Student: One phenylalanine stands out on this target, exposed on a strand among many acidic side chains. The protein is a bacterial DUF2283 domain-containing protein, with the sequence MKDFKVIYDEEEDILYIAKEGKEEEVVELSPGVNVELDSSGKLIGIELFNASAILKDVIEPLDKRIKAA

The binder is an antibody Fv, numbered sequentially along each chain, and starts as VH: QVQLVQSGGGVVQPRRSLRLSCAASGFTFGDAVMHWVRQAPGKGLEWVAVIDHDGSEKYYADSVKGRFTVSRDNSKNTLYLQMNSLRAEDTSVYYCARQSGARISKSPLGVYSLTWGQGTLVTVSS VL: QPVLTQPPSASGSPGQRVTISCSGSSSYTGRAAVNWYQQLPGTAPKLLIYSNIFRRSGVPDRFSGSKSGTSASLAISGLQSEDEAVYYCAAADSSVIGGVVFGGGTKLTVL

In silico complex, binder last:
């Protein structure tokens, strides 16, 4: 896998944006937001916990704008 | 919804072989890291093996290394555990499990949470 | 090999709050994400909490996870008779790539 894939885990509500690679380090950017880095420090993945709350914060404002148009 | 339907268990004599199967549905099997975990009767959970999405990486607990082989057939959405040289201490309920994270990780912060099949009993007895 | 230590048993009356601990070595456990599983009698384990504090979809708010230093905790408030089960903590096993270590399990009795 040479490009990033988007994987949603419905049971845990985790959004995963990841590509092929061997993870060396995981860094917590903030609660529920992790990045996965390889041995060269390159980004190979992003983990978003409680992702439906994040999507709601984006989708609801966007939906309101579409309907008002 | 994740579904893992297990088969292939039973009673087997020591030093014999058995192959367990785990048929997956409700998720993209070819993207998933898969595990085997076992539980001896009346005992706790013991991790057994992991396999990455395409089968290129496999890792085993020391207790089974050299005797058990995990494999997968992504065209059939099926995970396998080949158990050779079985011993009495291998008697357990064997669970297949899907890992929520997309990769096998060496980080303590990695996502290792599991969704489990219903288990299949393997009894190794003379 | 890493070891996750849980009390072998815990108990509480209906409506009470019970806390189950999970502890390991300071350097690794302090950084490790802890998951919690519920195993009802005769069934497969079921994920309750992942990454220390996040509830799996459909798990009630009365189940909560926390972590302080090298110790993680599962709290169950408003205890109900159906909460009688064995509870396992789990974390990545530092001794084998991709491996998972489980605590010994805590048998919760509802009095």
């Amino acid at each position: 896998m040479k490009d990033f894939k988007v994987i949603y885990d419905e049971e845990e509500d985790i959004l995963y944006i990841a590509k092929e690679g061997k993870e060396e380090e995981v860094v917590e950017l903030s609660p529920g937001v992790n990045v996965e880095l390889d041995s060269s420090g390159k980004l190979i993945g992003i983990e978003l916990f409680n992702a439906s709350a994040i999507l709601k914060d984006v989708i609801e404002p966007l939906d309101k704008r579409i309907k008002a148009a | 919804q994740v579904q893992l339907v297990q088969s292939g268990g039973g009673v087997v004599q020591p030093r014999r072989s058995l192959r367990l199967s785990c048929a997956a549905s409700g998720f993209t099997f070819g993207d998933a890291v898969m595990h085997w975990v076992r539980q001896a009767p009346g005992k706790g959970l013991e991790w057994v093996a992991v396999i990455d999405h395409d089968g290129s990486e496999k890792y085993y607990a020391d207790s089974v290394k050299g005797r058990f082989t995990v494999s997968r057939d992504n065209s059939k959405n099926t995970l396998y555990l080949q158990m050779n040289s079985l011993r009495a201490e291998d008697t357990s309920v064997y669970y297949c499990a899907r890992q929520s994270g997309a990769r096998i990780s060496k980080s303590p912060l990695g996502v290792y949470s599991l969704t489990w099949g219903q288990g299949t009993l393997v009894t190794v007895s003379s | 090999q890493p070891v996750l230590t849980q009390p072998p048993s815990a108990s509480g009356s209906p409506g009470q709050r019970v806390t189950i601990s999970c502890s390991g070595s300071s350097s690794y456990t302090g950084r490790a994400a802890v998951n919690w599983y519920q195993q009802l009698p005769g069934t497969a384990p079921k994920l309750l909490i992942y990454s220390n504090i996040f509830r799996r979809s459909g798990v009630p708010d009365r189940f909560s996870g926390s972590k302080s230093g090298t110790s993680a905790s599962l709290a169950i408030s408003g205890l109900q008779s159906e909460d009688e089960a064995v509870y396992y903590c789990a974390a990545a096993d530092s001794s084998v790539i991709g491996g998972v270590v489980f605590g010994g399990g805590t048998k919760l009795t509802v009095l």

What holds them together?

Tutor: That phenylalanine, target F49, meets both antibody chains, while heavy-chain arginines pair with target D9 and E36. Every structure and outcome here is computed, so better and worse refer to predictions, not measured affinities. Each trial is compared with the parent, the best design so far.

Student: What happens with heavy-chain H53K and S100R plus light-chain F54G?

Tutor: A large predicted loss. The original residues hydrogen-bond to target E20 and E12 and cover F49, respectively. The variant has no reliable placement, so no single swap can be blamed.

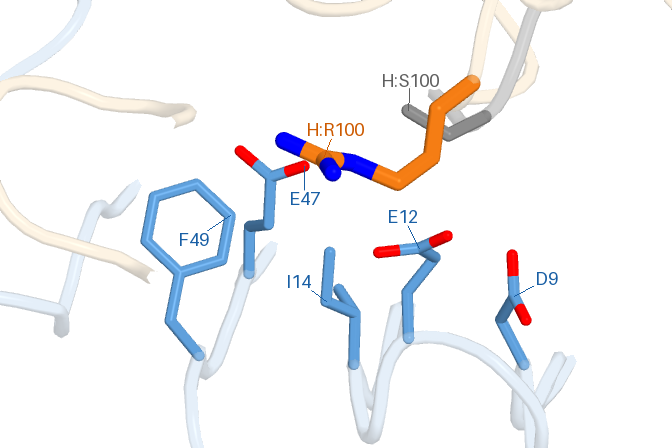
Heavy-chain S100R near target D9 and E12, with the old side chain gray, the new one orange and target residues blue. The close-ups each come from a single predicted structure, whose polar contacts are dashed; the text counts only contacts that most of the models share.

Student: And light-chain F54Y alone?

Tutor: Predicted binding is unchanged. The ring still lies against target G32, F49 and N50, and its new hydrogen bond to the G32 backbone brings no evident benefit. The parent stays.

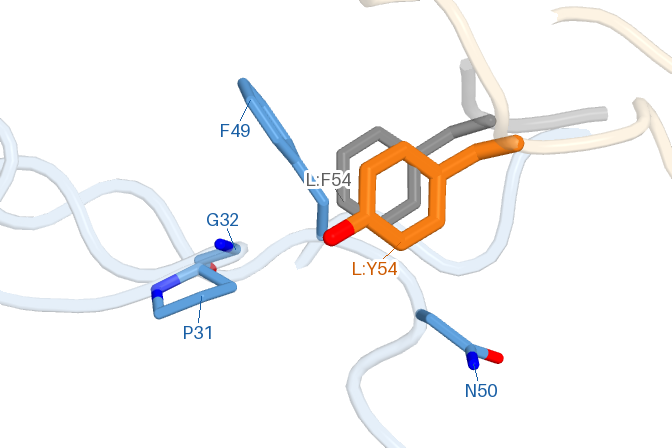
Light-chain F54Y beside target G32, F49 and N50.

Student: How about heavy-chain D31L?

Tutor: The calculation has no preference, so aspartate remains. A salt bridge with target K5 gives way to packing on I7, apparently an even trade.

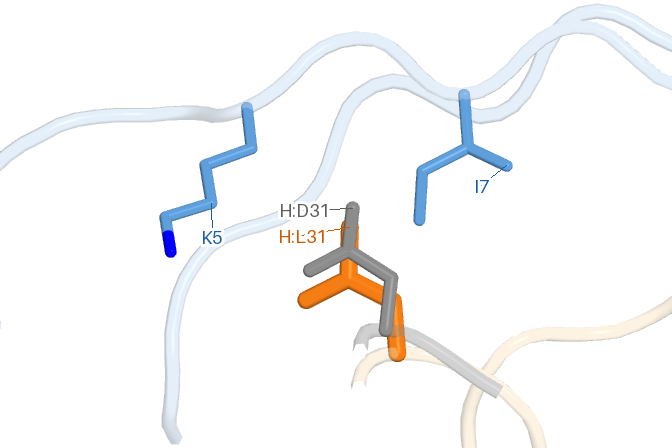
Heavy-chain D31L with target K5 and I7.

Student: Heavy-chain E57I?

Tutor: It ties in silico and is not kept. The glutamate only grazes target K22, and isoleucine finds no lasting partner.

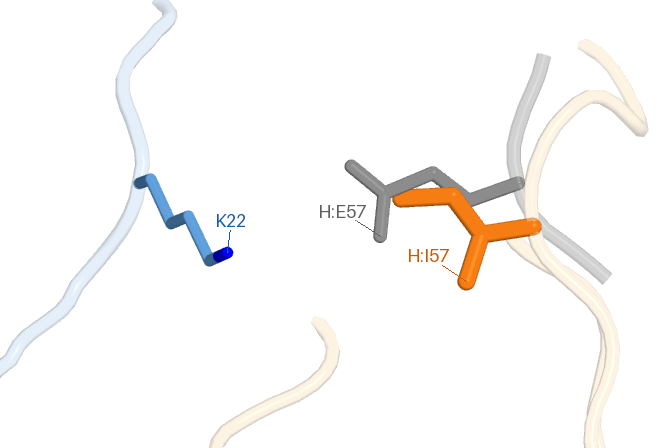
Heavy-chain E57I near target K22.

Student: What about heavy-chain A32Y with A102M?

Tutor: The pair outperforms in silico and becomes the parent. Both alanines offered little contact. Now tyrosine rests on target I7, and methionine spreads over Y16, A18, K19 and E20. Covering more nonpolar surface probably helps, though this trial cannot divide the credit.

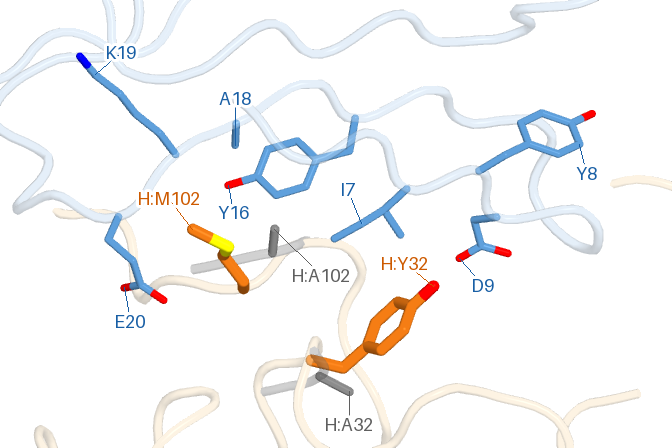
Heavy-chain A32Y and A102M with target I7, Y16, A18, K19 and E20.

Student: Suppose heavy-chain Y32A is combined with light-chain F54Y?

Tutor: Predicted binding holds level, and the parent stands. Light-chain Y54 again bonds to the target G32 backbone. Alanine loses target I7, but heavy-chain M102 shifts onto it, away from Y16 and K19, which may compensate.

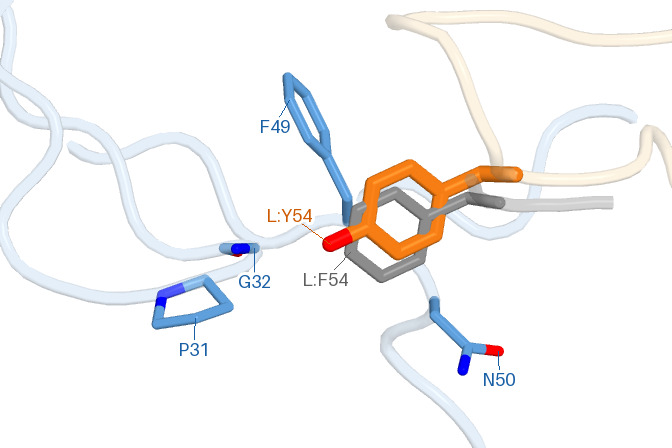
Light-chain F54Y with target P31, G32, F49 and N50.

Student: And heavy-chain M102L?

Tutor: Neither a predicted gain nor a loss, so methionine stays. Leucine sits on target I7 and Y16 instead of reaching toward E20, and the neighboring heavy-chain backbone hydrogen-bonds to Y16. Either hydrophobic side chain seems to serve.

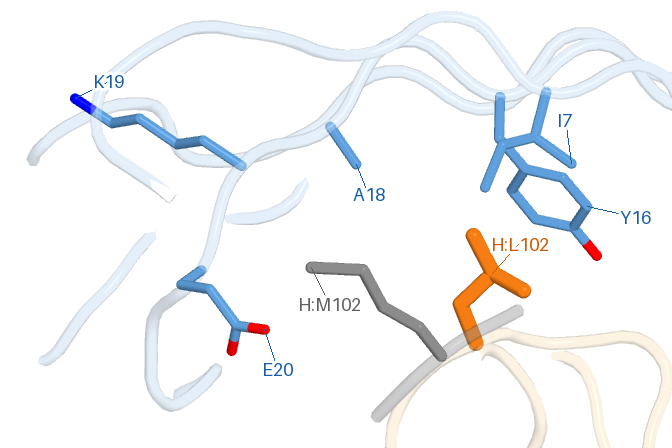
Heavy-chain M102L among target I7, Y16 and A18.

Student: What does light-chain F54L do?

Tutor: It underperforms in silico and is dropped. Leucine keeps target F49 but loses G32 and N50, and contacts around target E12 rearrange. Since tyrosine is tolerated, a broad, flat ring seems to suit this surface.

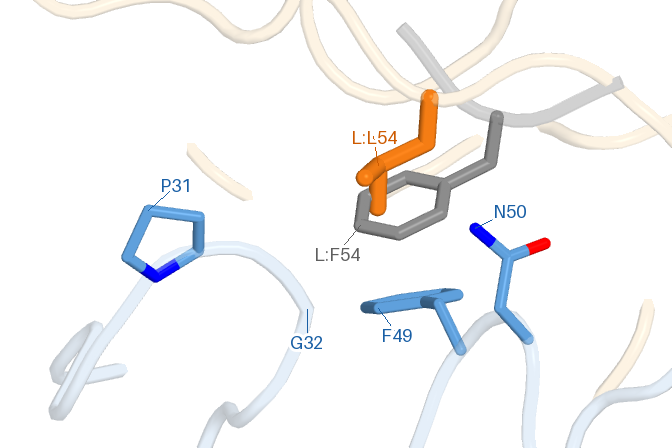
Light-chain F54L near target G32, F49 and N50.

Student: Heavy-chain L109H?

Tutor: Predicted binding is reduced, so leucine remains. Histidine still touches target V26 and adds a backbone hydrogen bond to N34, while heavy-chain S100 loses its bond to target D9. A polar ring may be a poorer partner for valine.

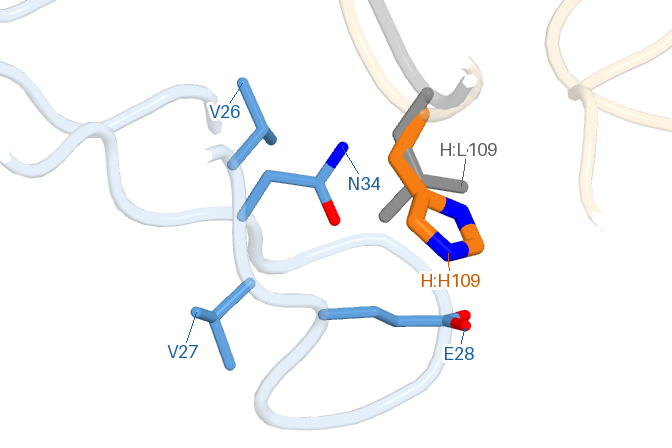
Heavy-chain L109H with target V26 and N34.

Student: How do heavy-chain G101E and light-chain R56S fare together?

Tutor: The calculation disfavors them, and neither is kept. Glutamate, replacing a glycine that hardly reached target Y16, hydrogen-bonds to it but approaches the like charges of E36 and E47. Serine trades a salt bridge with target E11 for a bond to its backbone. Either could hurt on so acidic a surface.

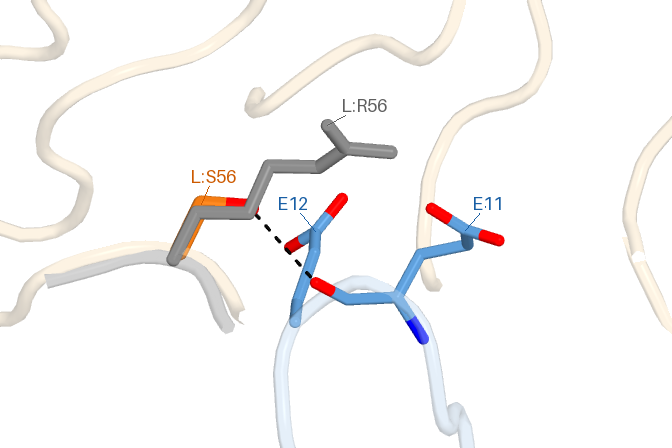
Light-chain R56S beside target E11 and E12.

Student: And heavy-chain S107Y with light-chain R56N?

Tutor: A predicted loss, leaving the parent in place. Tyrosine lies on target E24 and E25, whereas serine touched V26. Asparagine merely brushes target E11 and E12. The missing E11 salt bridge is again a suspect, though not tested alone.

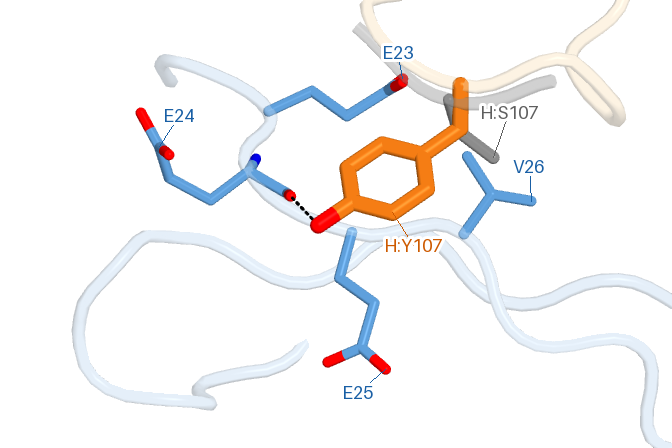
Heavy-chain S107Y near target E24, E25 and V26.

Student: What about heavy-chain G101L and Y112I with light-chain Y50D?

Tutor: They underperform by a wide margin in silico, with no dependable pose, and are discarded. The heavy-chain positions had little target contact, but light-chain Y50 touched target E12, I14 and F49. An acid there plausibly fits badly, although the other swaps could distort the loop.

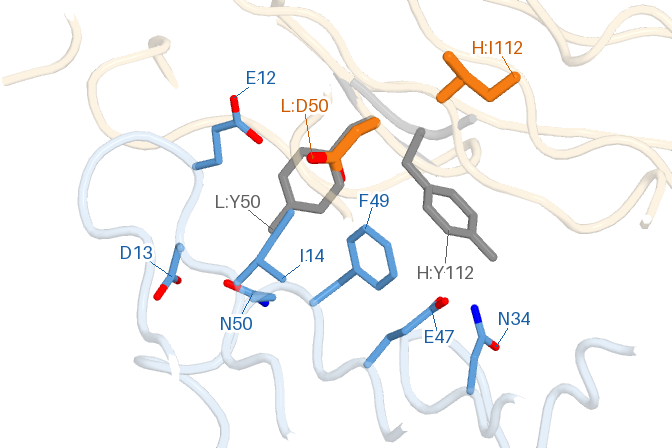
Light-chain Y50D and heavy-chain Y112I with target E12, I14 and F49.

Student: Heavy-chain R98N, R103L and K106Y?

Tutor: Predicted binding is sharply reduced, no trustworthy pose emerges, and the parent stays. In it, heavy-chain R98 pairs with target D9, R103 pairs with E36 and bonds to the K19 and G21 backbone, and K106 makes a backbone bond to E23. Removing three positive charges facing an acidic target is the likely cause.

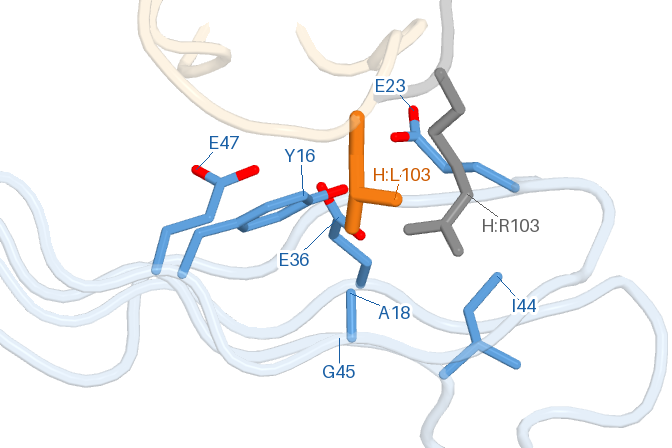
Heavy-chain R103L, laid onto the parent's pose, near target E23, E36 and I44.

Student: And heavy-chain S100V?

Tutor: This is favored by the calculation and carried forward. Serine hydrogen-bonded to target D9 and E12. Valine instead packs against D9 and I14, while heavy-chain Y32 picks up a bond to D9. Nonpolar cover for I14 seems worth more than serine's bonds.

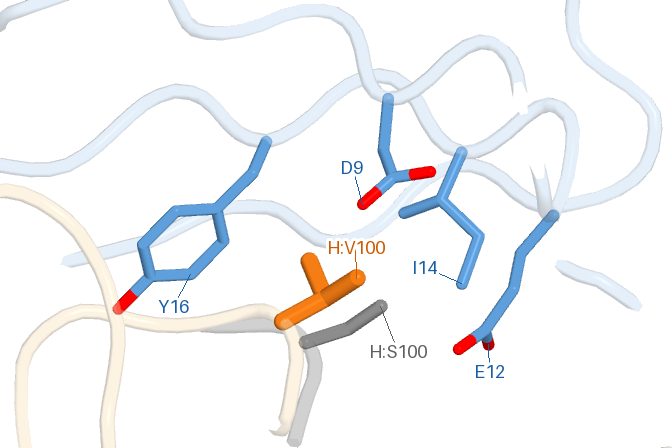
Heavy-chain S100V with target D9, E12 and I14.

Student: How about heavy-chain D31G and G101R with light-chain S51N?

Tutor: The set underperforms in silico and is left behind. Arginine gains salt bridges with target E23, E36 and E47, but glycine gives up the K5 bridge and most contact with I7. Asparagine, like serine, touches target F49. The contacts do not settle the cause, but extra salt bridges guarantee nothing.

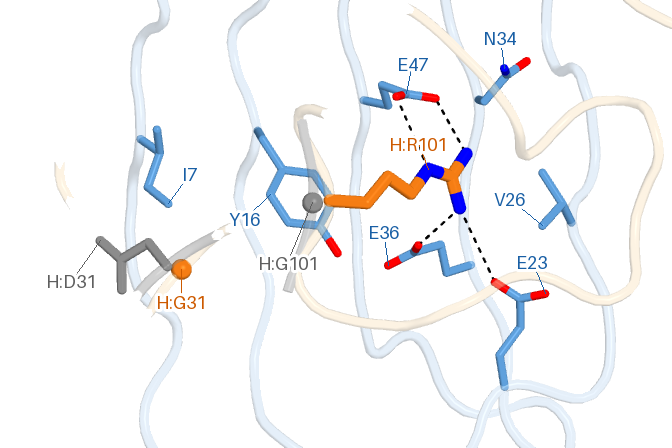
Heavy-chain G101R and D31G with target I7, E23, E36 and E47.

Student: What of heavy-chain I104P and Y112R with light-chain F54Y?

Tutor: A predicted gain, making this the parent. Tyrosine bonds to the target G32 backbone, as it did without benefit earlier. Neither heavy-chain position holds the target before or after, yet heavy-chain V100 now reaches target Y16, and heavy-chain V111 makes a backbone bond to target E47. The CDR-H3 loop may be better shaped, but no swap is isolated.

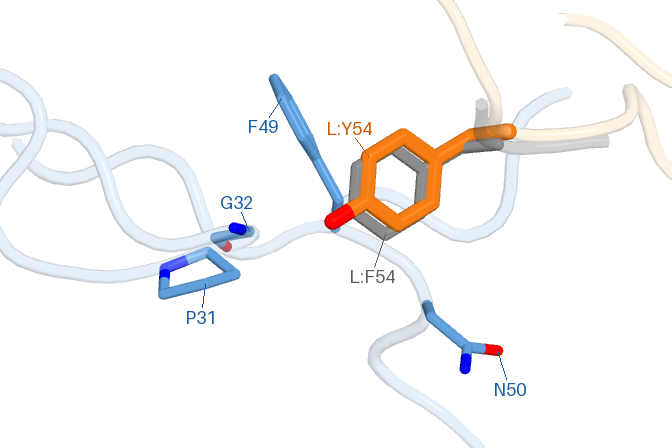
Light-chain F54Y against target G32, F49 and N50.

Student: And light-chain Y50I?

Tutor: Predicted binding is about the same, so tyrosine stays. Isoleucine loses target I14 and the bond to the E12 backbone, but still packs on E12 and F49, which apparently suffices.

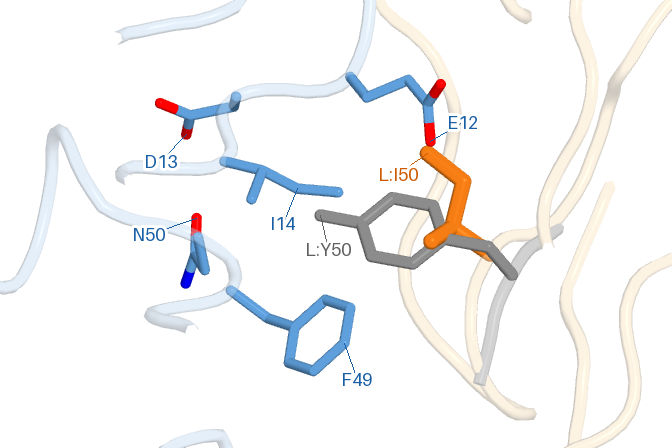
Light-chain Y50I with target E12, I14 and F49.

Student: Which design comes out best overall?

Tutor: The one carrying heavy-chain A32Y, S100V, A102M, I104P and Y112R with light-chain F54Y. It far outperforms the start in silico, with a confidently predicted interface: VH: QVQLVQSGGGVVQPRRSLRLSCAASGFTFGDYVMHWVRQAPGKGLEWVAVIDHDGSEKYYADSVKGRFTVSRDNSKNTLYLQMNSLRAEDTSVYYCARQVGMRPSKSPLGVRSLTWGQGTLVTVSS VL: QPVLTQPPSASGSPGQRVTISCSGSSSYTGRAAVNWYQQLPGTAPKLLIYSNIYRRSGVPDRFSGSKSGTSASLAISGLQSEDEAVYYCAAADSSVIGGVVFGGGTKLTVL

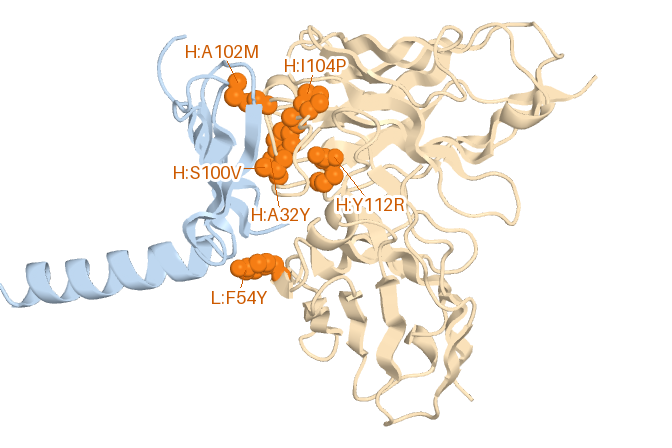
The final complex, with the target pale blue, the binder pale orange and changed side chains as orange spheres.

Student: So what does this target want?

Tutor: The predictions favor nonpolar cover for its strands, surrounded by positive charge. Over target I7, I14 and Y16, that means valine at heavy-chain 100 and methionine or leucine at 102, with tyrosine at 32 seemingly optional. Target V26 suits heavy-chain L109. Target F49 suits an aromatic ring at light-chain 54 and tyrosine or isoleucine at light-chain 50.

The favored designs also keep heavy-chain R98, R103 and K106 and light-chain R56, facing target D9, E36, E24 and E11, though these are changed only in combinations. The calculations argue against stripping those charges, shrinking the light-chain 54 ring or putting histidine at heavy-chain 109. More tentatively, they favor leaving heavy-chain G101 alone and keeping new acids away from the target's own.